Interviewer: The target is an HTH LytTR-type domain-containing protein from Bacteroidota: MVTSRISNLPSIAVSVPSTEYNAYSLETLRLPKISDVVKRENIKEGFISLPVCCKKSISVAWKDITHLEATSNYTKFYFSNGKNLLVSRTMKDFLSKLDAEMFVRVHKSFAVNLNYIVQYDVKEDMFVELKSGAKISVSRRKKKDFLEKRRQYFEN

The starting nanobody is: QWQLVESGGGLVQAGGSLRLSCTASGFTFSEYNMGWYRQTAGNEREWVAFITRYGFISYADSVKGRFTISRDNAKNTVYLQMNSLKPEDTAVYYCATKEDIYSEPDSWGQGTPVTVSS

Structure prediction before any mutation:
Amino acid sequence: MVTSRISNLPSIAVSVPSTEYNAYSLETLRLPKISDVVKRENIKEGFISLPVCCKKSISVAWKDITHLEATSNYTKFYFSNGKNLLVSRTMKDFLSKLDAEMFVRVHKSFAVNLNYIVQYDVKEDMFVELKSGAKISVSRRKKKDFLEKRRQYFEN
Amino acid sequence: QWQLVESGGGLVQAGGSLRLSCTASGFTFSEYNMGWYRQTAGNEREWVAFITRYGFISYADSVKGRFTISRDNAKNTVYLQMNSLKPEDTAVYYCATKEDIYSEPDSWGQGTPVTVSS
């Protein structure tokens, strides 16, 4: 059953908590992880227009988008406030409109916002864990590209 | 099996405070993300607050600045401190587990009723 529309179409506002991110959560994980709490000081700002029904669109800040999921000819946008939006256009189309340094395709079905990564490990079956609790698979073919783009993003 | 038991609800005057607790058993609490939801008569359950296993917190707009979620993994307990309560906060409050902030909850408690009188 497809979920209904976003309940109480909330304003998609900035509200990503960061002060409660502390060592107690990471120190309980057994996997060898590249712990990465480094944040980019000068985060680019930008917006993307997302079509909704009836020739309307909404403007969404890049910083509010945690990741994208491709499903056939649809893209599901996931937001920092726990809401999501399914849009009838391809992820490739949207990635061309998003900041290519901030958003990285990691799988045929996923792209992630580098600012939301909590941790990942560098193993055969690689996953990226996001601040939202989501766990996103990185395809083997995308692994090297992801690591390089992440390194570049946080080094500059 | 998995159990979530809420407590701390009751009757309080507007402007007052309550602290809800949810104690978990039957699973490894520290590995799970926890949320608070509420439900008024005739309505769907409404998300209130969420805390990940990494300690990241998010609130519904209607409660920001008034409610605080926290967790104590040593006690297998998640808390909701509710301050500056309003009559519209009257509801049955549920805690729940979920895989991430986007998913449907995996498990629910029985709920604890909160009534805020005007």

Designer: All structures and outcomes here are computed predictions, untested by experiment.

Interviewer: With residues numbered sequentially along each chain, what does Y102->E do in the binder's CDR3?

Designer: Y102 lies against the target's H67, Y78, F79, G82 and S132, and hydrogen bonds to T66 and the F79 backbone. The Y102->E mutant ranks far lower, so the start remains our template, the best design so far. No reliable pose emerges, probably because a charged glutamate cannot cover the surface that the ring does.

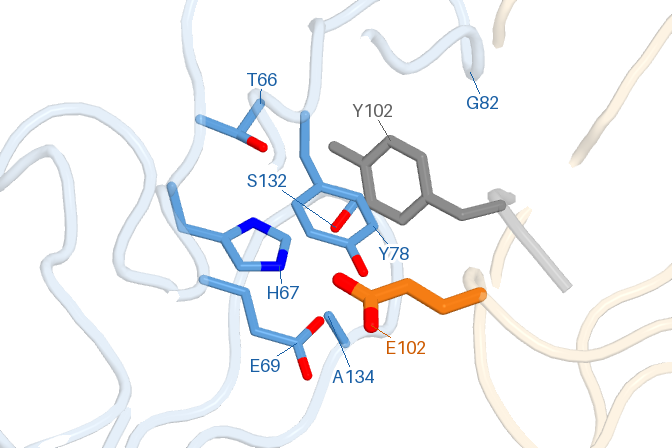
Y102->E near the target's T66, H67 and Y78, with the old side chain gray, the new one orange and target residues blue. In every panel, a dashed line is a polar contact in that particular model; the description keeps to bonds found in a majority of the models.

Interviewer: What about F56->E + Y102->N?

Designer: This replaces the same tyrosine along with F56 in CDR2, which touches the target's Y21, V118 and K131. By the model, binding is much less likely. The binder has no dependable placement; losing aromatic packing is a plausible cause, though the two effects cannot be separated.

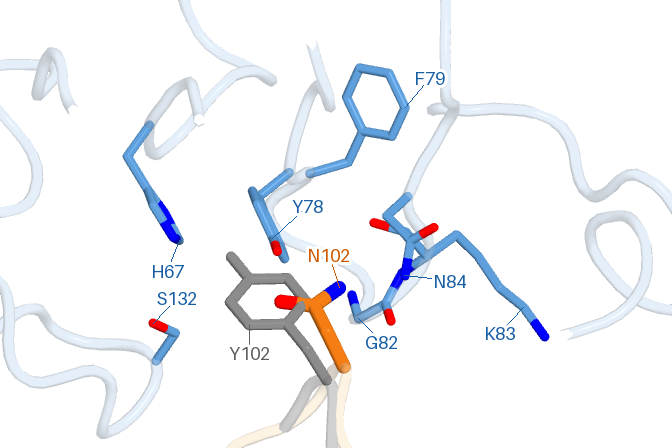
Y102->N beside the target's H67, Y78 and F79.

Interviewer: And T52->S, in CDR2?

Designer: T52 rests against the target's S132. This mutant ranks far higher and becomes the template. Serine hydrogen bonds to the backbone of target K131, and the pose shifts, with binder F56 trading target Y21 for Y116. Dropping threonine's methyl group may let the hydroxyl approach that backbone more easily.

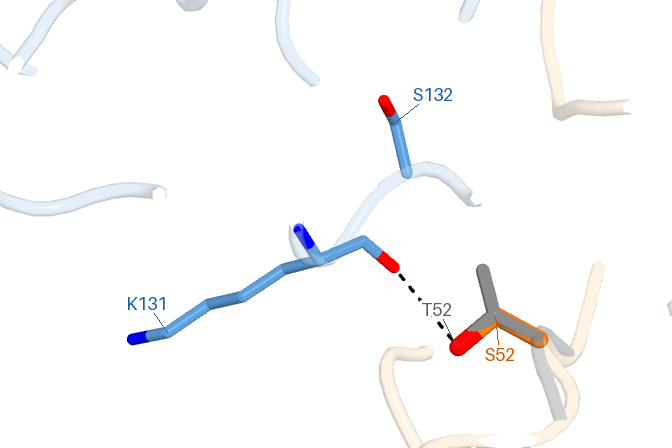
T52->S beside the target's K131 and S132.

Interviewer: How does F50->D + Y102->I fare?

Designer: F50 in CDR2 contacts target S132, while Y102 holds its site around H67 and Y78. The pair ranks far below the template. The model cannot place it with confidence, perhaps because both rings bordering S132 are gone and one has given way to a charge.

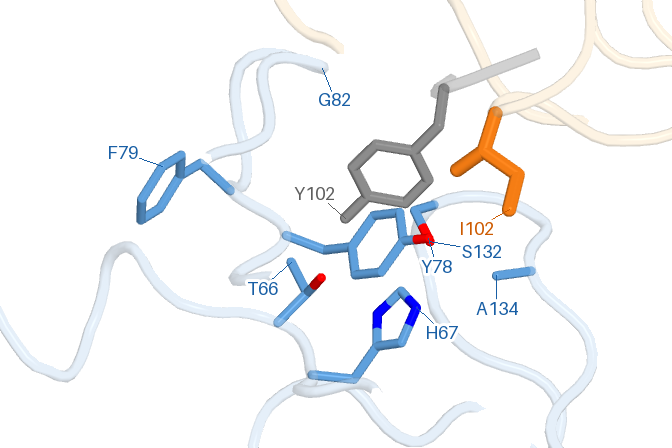
Y102->I with the target's H67, Y78 and S132.

Interviewer: What happens with E31->D + Y102->L?

Designer: Besides the tyrosine, this changes E31 in CDR1, which only grazes the target's R5 and S7. The mutant is much less likely to bind, by the model. Its pose is uncertain. I suspect leucine, which lacks tyrosine's flat ring and hydroxyl, but that replacement is not isolated.

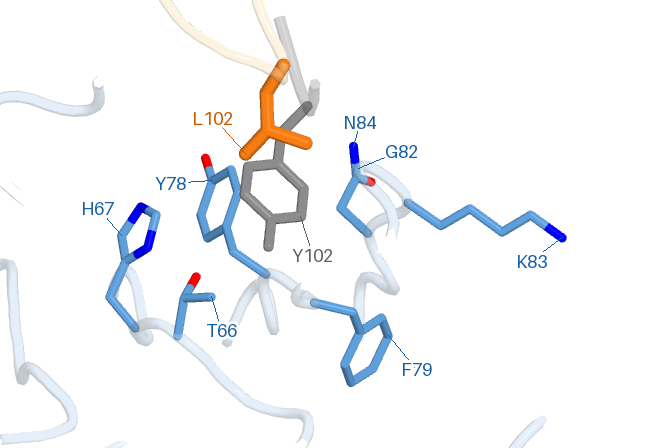
Y102->L near the target's T66, Y78 and F79.

Interviewer: Take F56->I + D100->E.

Designer: In this template F56 meets the target's S80, Y116, K131 and S132, and D100 in CDR3 lies against G133 and A134. Together the replacements rank far lower, leaving no trustworthy pose. Hydrophobicity and charge are preserved, so shape may matter at one or both positions.

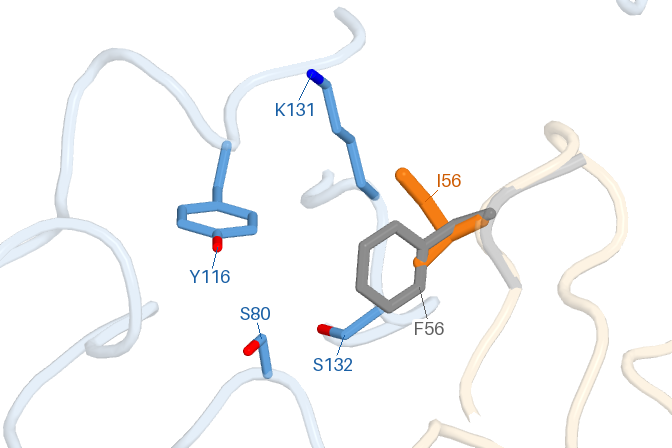
F56->I among the target's S80, Y116, K131 and S132.

Interviewer: What about Y102->V alone?

Designer: It removes the ring that reaches target T66 and F79 with its hydroxyl. The ranking falls far below the template's, and no clear binding mode remains. Since neither valine nor glutamate substitutes, the site seems to need tyrosine's combination of reach, flat surface and hydrogen bonding.

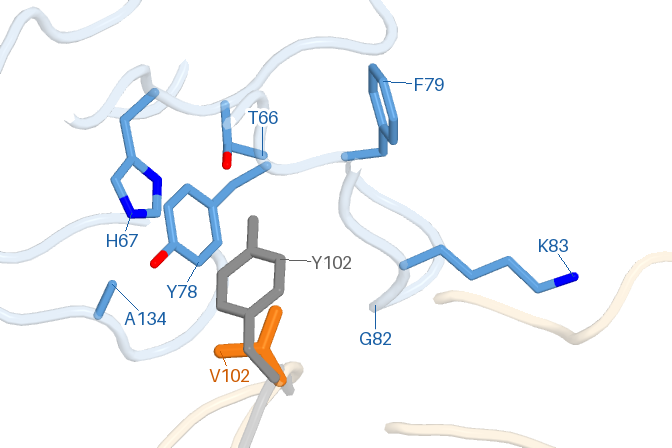
Y102->V with the target's T66, H67 and F79.

Interviewer: What does Y54->G do?

Designer: Y54, in CDR2, leans on the target's V118 and E129 and hydrogen bonds to Q119 and E129. With glycine, the model finds binding far less likely and settles on no firm pose. Losing the side chain removes the means for those contacts and may also loosen the loop.

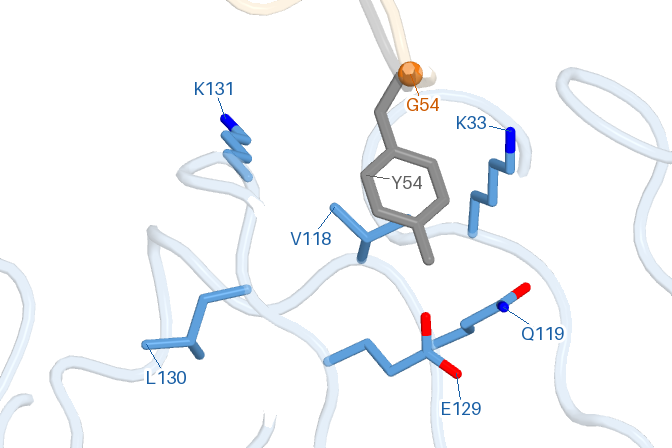
Y54->G near the target's V118, Q119 and E129.

Interviewer: And S30->D + Y54->H?

Designer: S30 in CDR1 just brushes target N8, whereas Y54 has the packing and hydrogen bonds I described. This mutant ranks far lower. Its contacts cannot be read reliably. The tyrosine looks the greater loss, although this pair alone cannot show that.

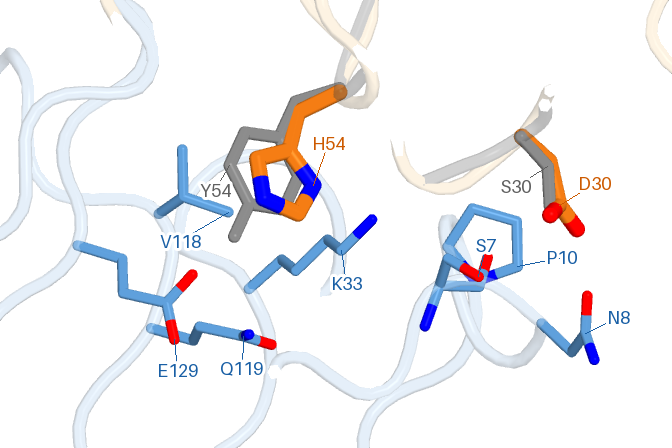
S30->D + Y54->H with the target's N8, V118, Q119 and E129.

Interviewer: How about Y54->L?

Designer: Here an aliphatic side chain replaces the ring at target V118, Q119 and E129. Predicted binding becomes much less likely, with no convincing pose. Leucine cannot hydrogen bond through its side chain, so hydrophobic bulk appears insufficient on this partly polar patch.

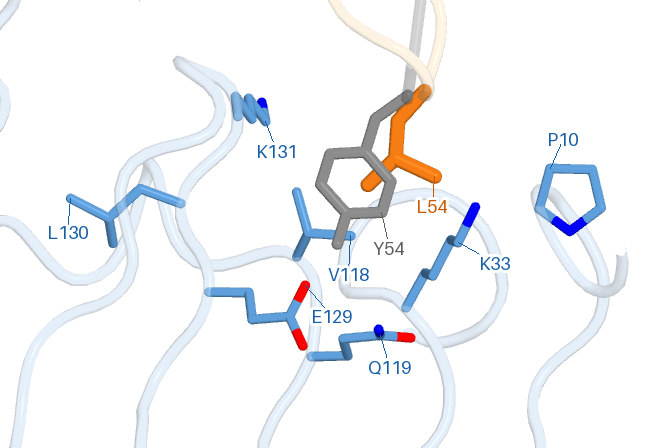
Y54->L beside the target's V118, Q119 and E129.

Interviewer: And Y54->H by itself?

Designer: Binder S30 stays, and only the tyrosine bonded to target Q119 and E129 changes. It ranks far lower, again without a settled pose, so histidine is enough to account for the earlier pair's result. Although aromatic and polar, it is probably too short to reach the same partners.

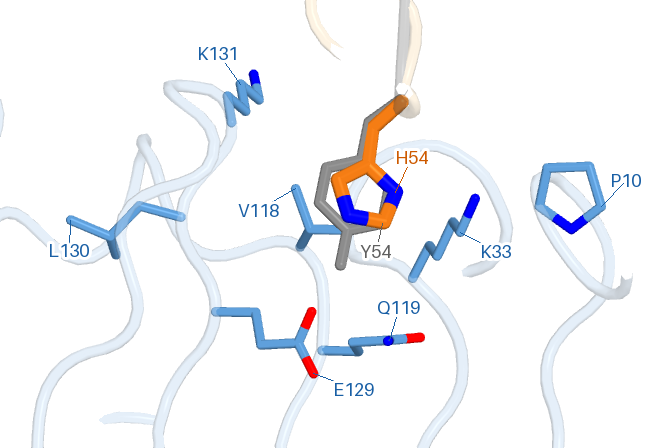
Y54->H near the target's V118, Q119 and E129.

Interviewer: What comes of E31->M + D100->W?

Designer: E31 has only glancing contact with target R5 and S7, and D100 sits against G133 and A134. By the model, this mutant is far less likely to bind. Its placement is unresolved. Tryptophan may be too bulky so near the target's backbone, though methionine could contribute.

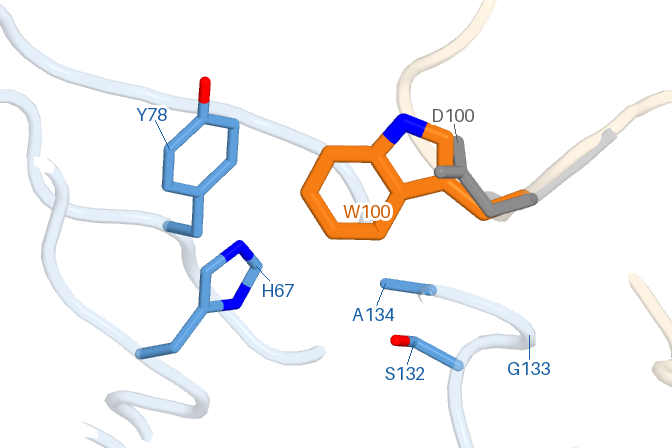
D100->W beside the target's S132, G133 and A134.

Interviewer: What about D100->Y + I101->S?

Designer: Next to D100, binder I101 touches the target's N81, G82 and S132, and its backbone hydrogen bonds to that of S132. The mutant ranks far below the template and has no reliable pose. Crowding at 100, lost hydrophobic packing at 101, or both could unsettle CDR3.

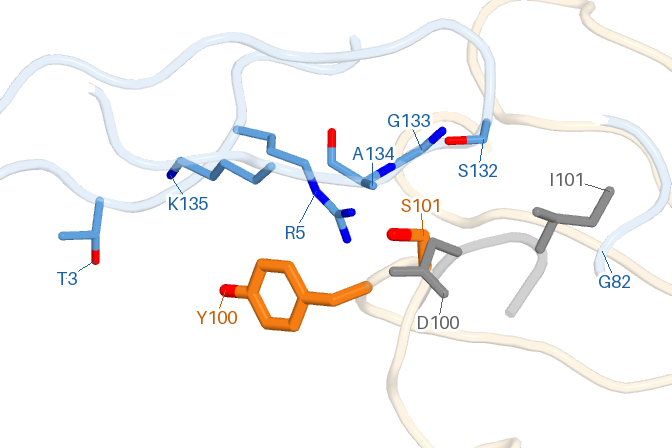
D100->Y + I101->S with the target's G82, S132, G133 and A134.

Interviewer: How does R53->Q compare?

Designer: R53 in CDR2 forms a salt bridge with target E129, but also lies against the like-charged R5. Glutamine makes binding much less likely, by the model, and the pose becomes uncertain. The salt bridge seems worth more than any relief from repulsion.

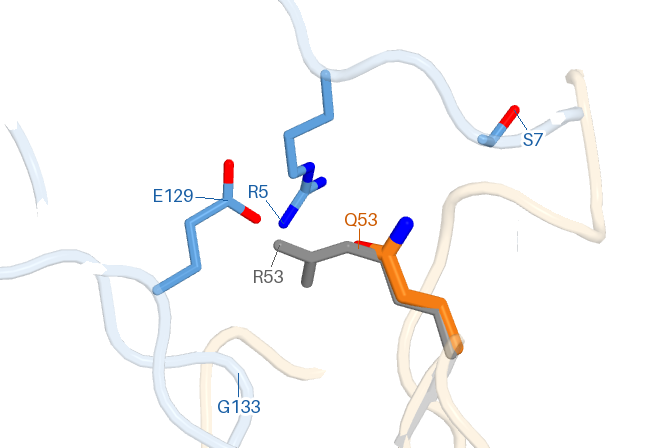
R53->Q near the target's R5 and E129.

Interviewer: And I57->T + D100->N?

Designer: I57 in CDR2 has no lasting contact with the target, while D100 touches G133 and A134. This mutant ranks higher, and both replacements enter the template. N100 keeps those contacts, T57 still makes no steady ones, and a shift in pose brings binder Y54 against target P32. Removing a charge while keeping the size may suit position 100, but neither replacement can be credited alone.

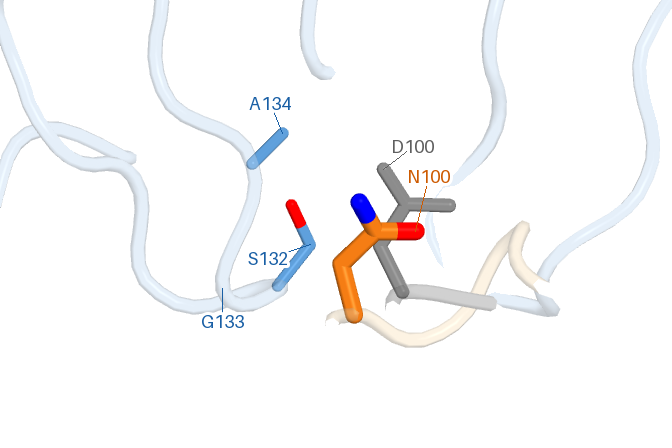
D100->N beside the target's S132, G133 and A134.

Interviewer: What happens with R53->G?

Designer: The arginine still pairs with target E129 in this template. Without it, the design ranks far lower. Glycine makes no stable contact, and the pose moves: binder S52 loses its hydrogen bond to K131, Y54 leaves P32, and F56 leaves S80. Together with glutamine, this suggests that the salt bridge helps position CDR2.

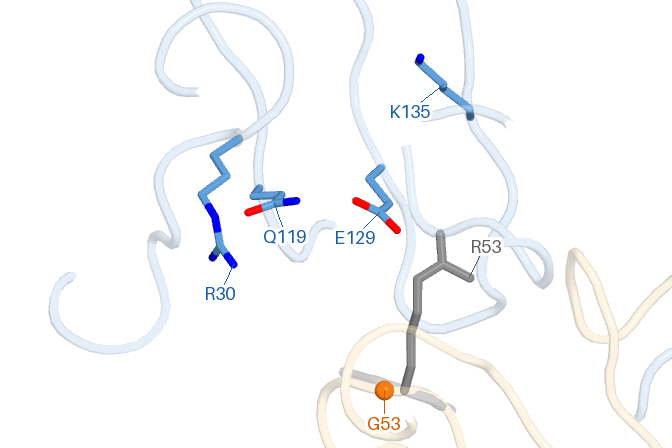
R53->G with the target's Q119, E129 and K135.

Interviewer: What does F50->W do?

Designer: F50 rests on target S132. With tryptophan the design is more likely to bind, by the model, and becomes the template. W50 spans the target's K131, S132 and G133. As the pose shifts, binder D61 gains a salt bridge with K83 and I101 meets S80, while S52 loses its bond to K131 and F56 leaves S80 and Y116. The broader ring's coverage of this loop, with the other gains, probably outweighs those losses.

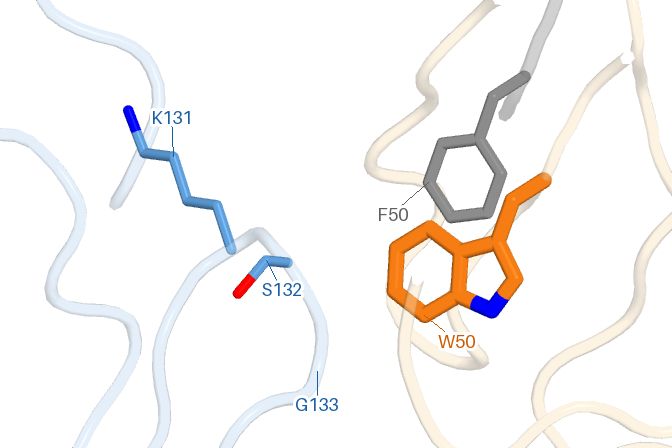
F50->W beside the target's K131, S132 and G133.

Interviewer: Which design is best overall?

Designer: The one carrying F50->W + T52->S + I57->T + D100->N, which ranks far higher than the start and has a confidently predicted interface: QWQLVESGGGLVQAGGSLRLSCTASGFTFSEYNMGWYRQTAGNEREWVAWISRYGFTSYADSVKGRFTISRDNAKNTVYLQMNSLKPEDTAVYYCATKENIYSEPDSWGQGTPVTVSS

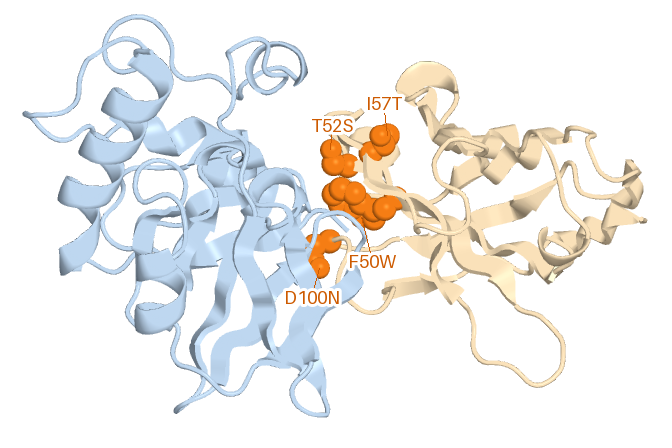
The whole final complex, with the target pale blue, the binder pale orange and side chains that differ from the start as orange spheres.

Interviewer: So what does this target want from a binder?

Designer: The predictions favor tyrosines that both pack and hydrogen bond: binder Y102 at the target's T66, H67, Y78 and F79, and Y54 at V118, Q119 and E129. They also favor arginine at 53, paired with target E129.

Around the target's K131 to A134, they prefer a broad tryptophan at binder position 50 and a small serine at 52. The best design also keeps F56 and I101 there and carries N100 together with T57, although none of those positions is changed alone. Its framework adds W47 and D61 against the target's N81 to K83, and its E99 pairs with target K135.

Avoid smaller or aliphatic substitutes for either tyrosine, an acid at 102, and loss of the arginine at 53. Larger side chains at 100 also look unfavorable, though that rests only on paired replacements.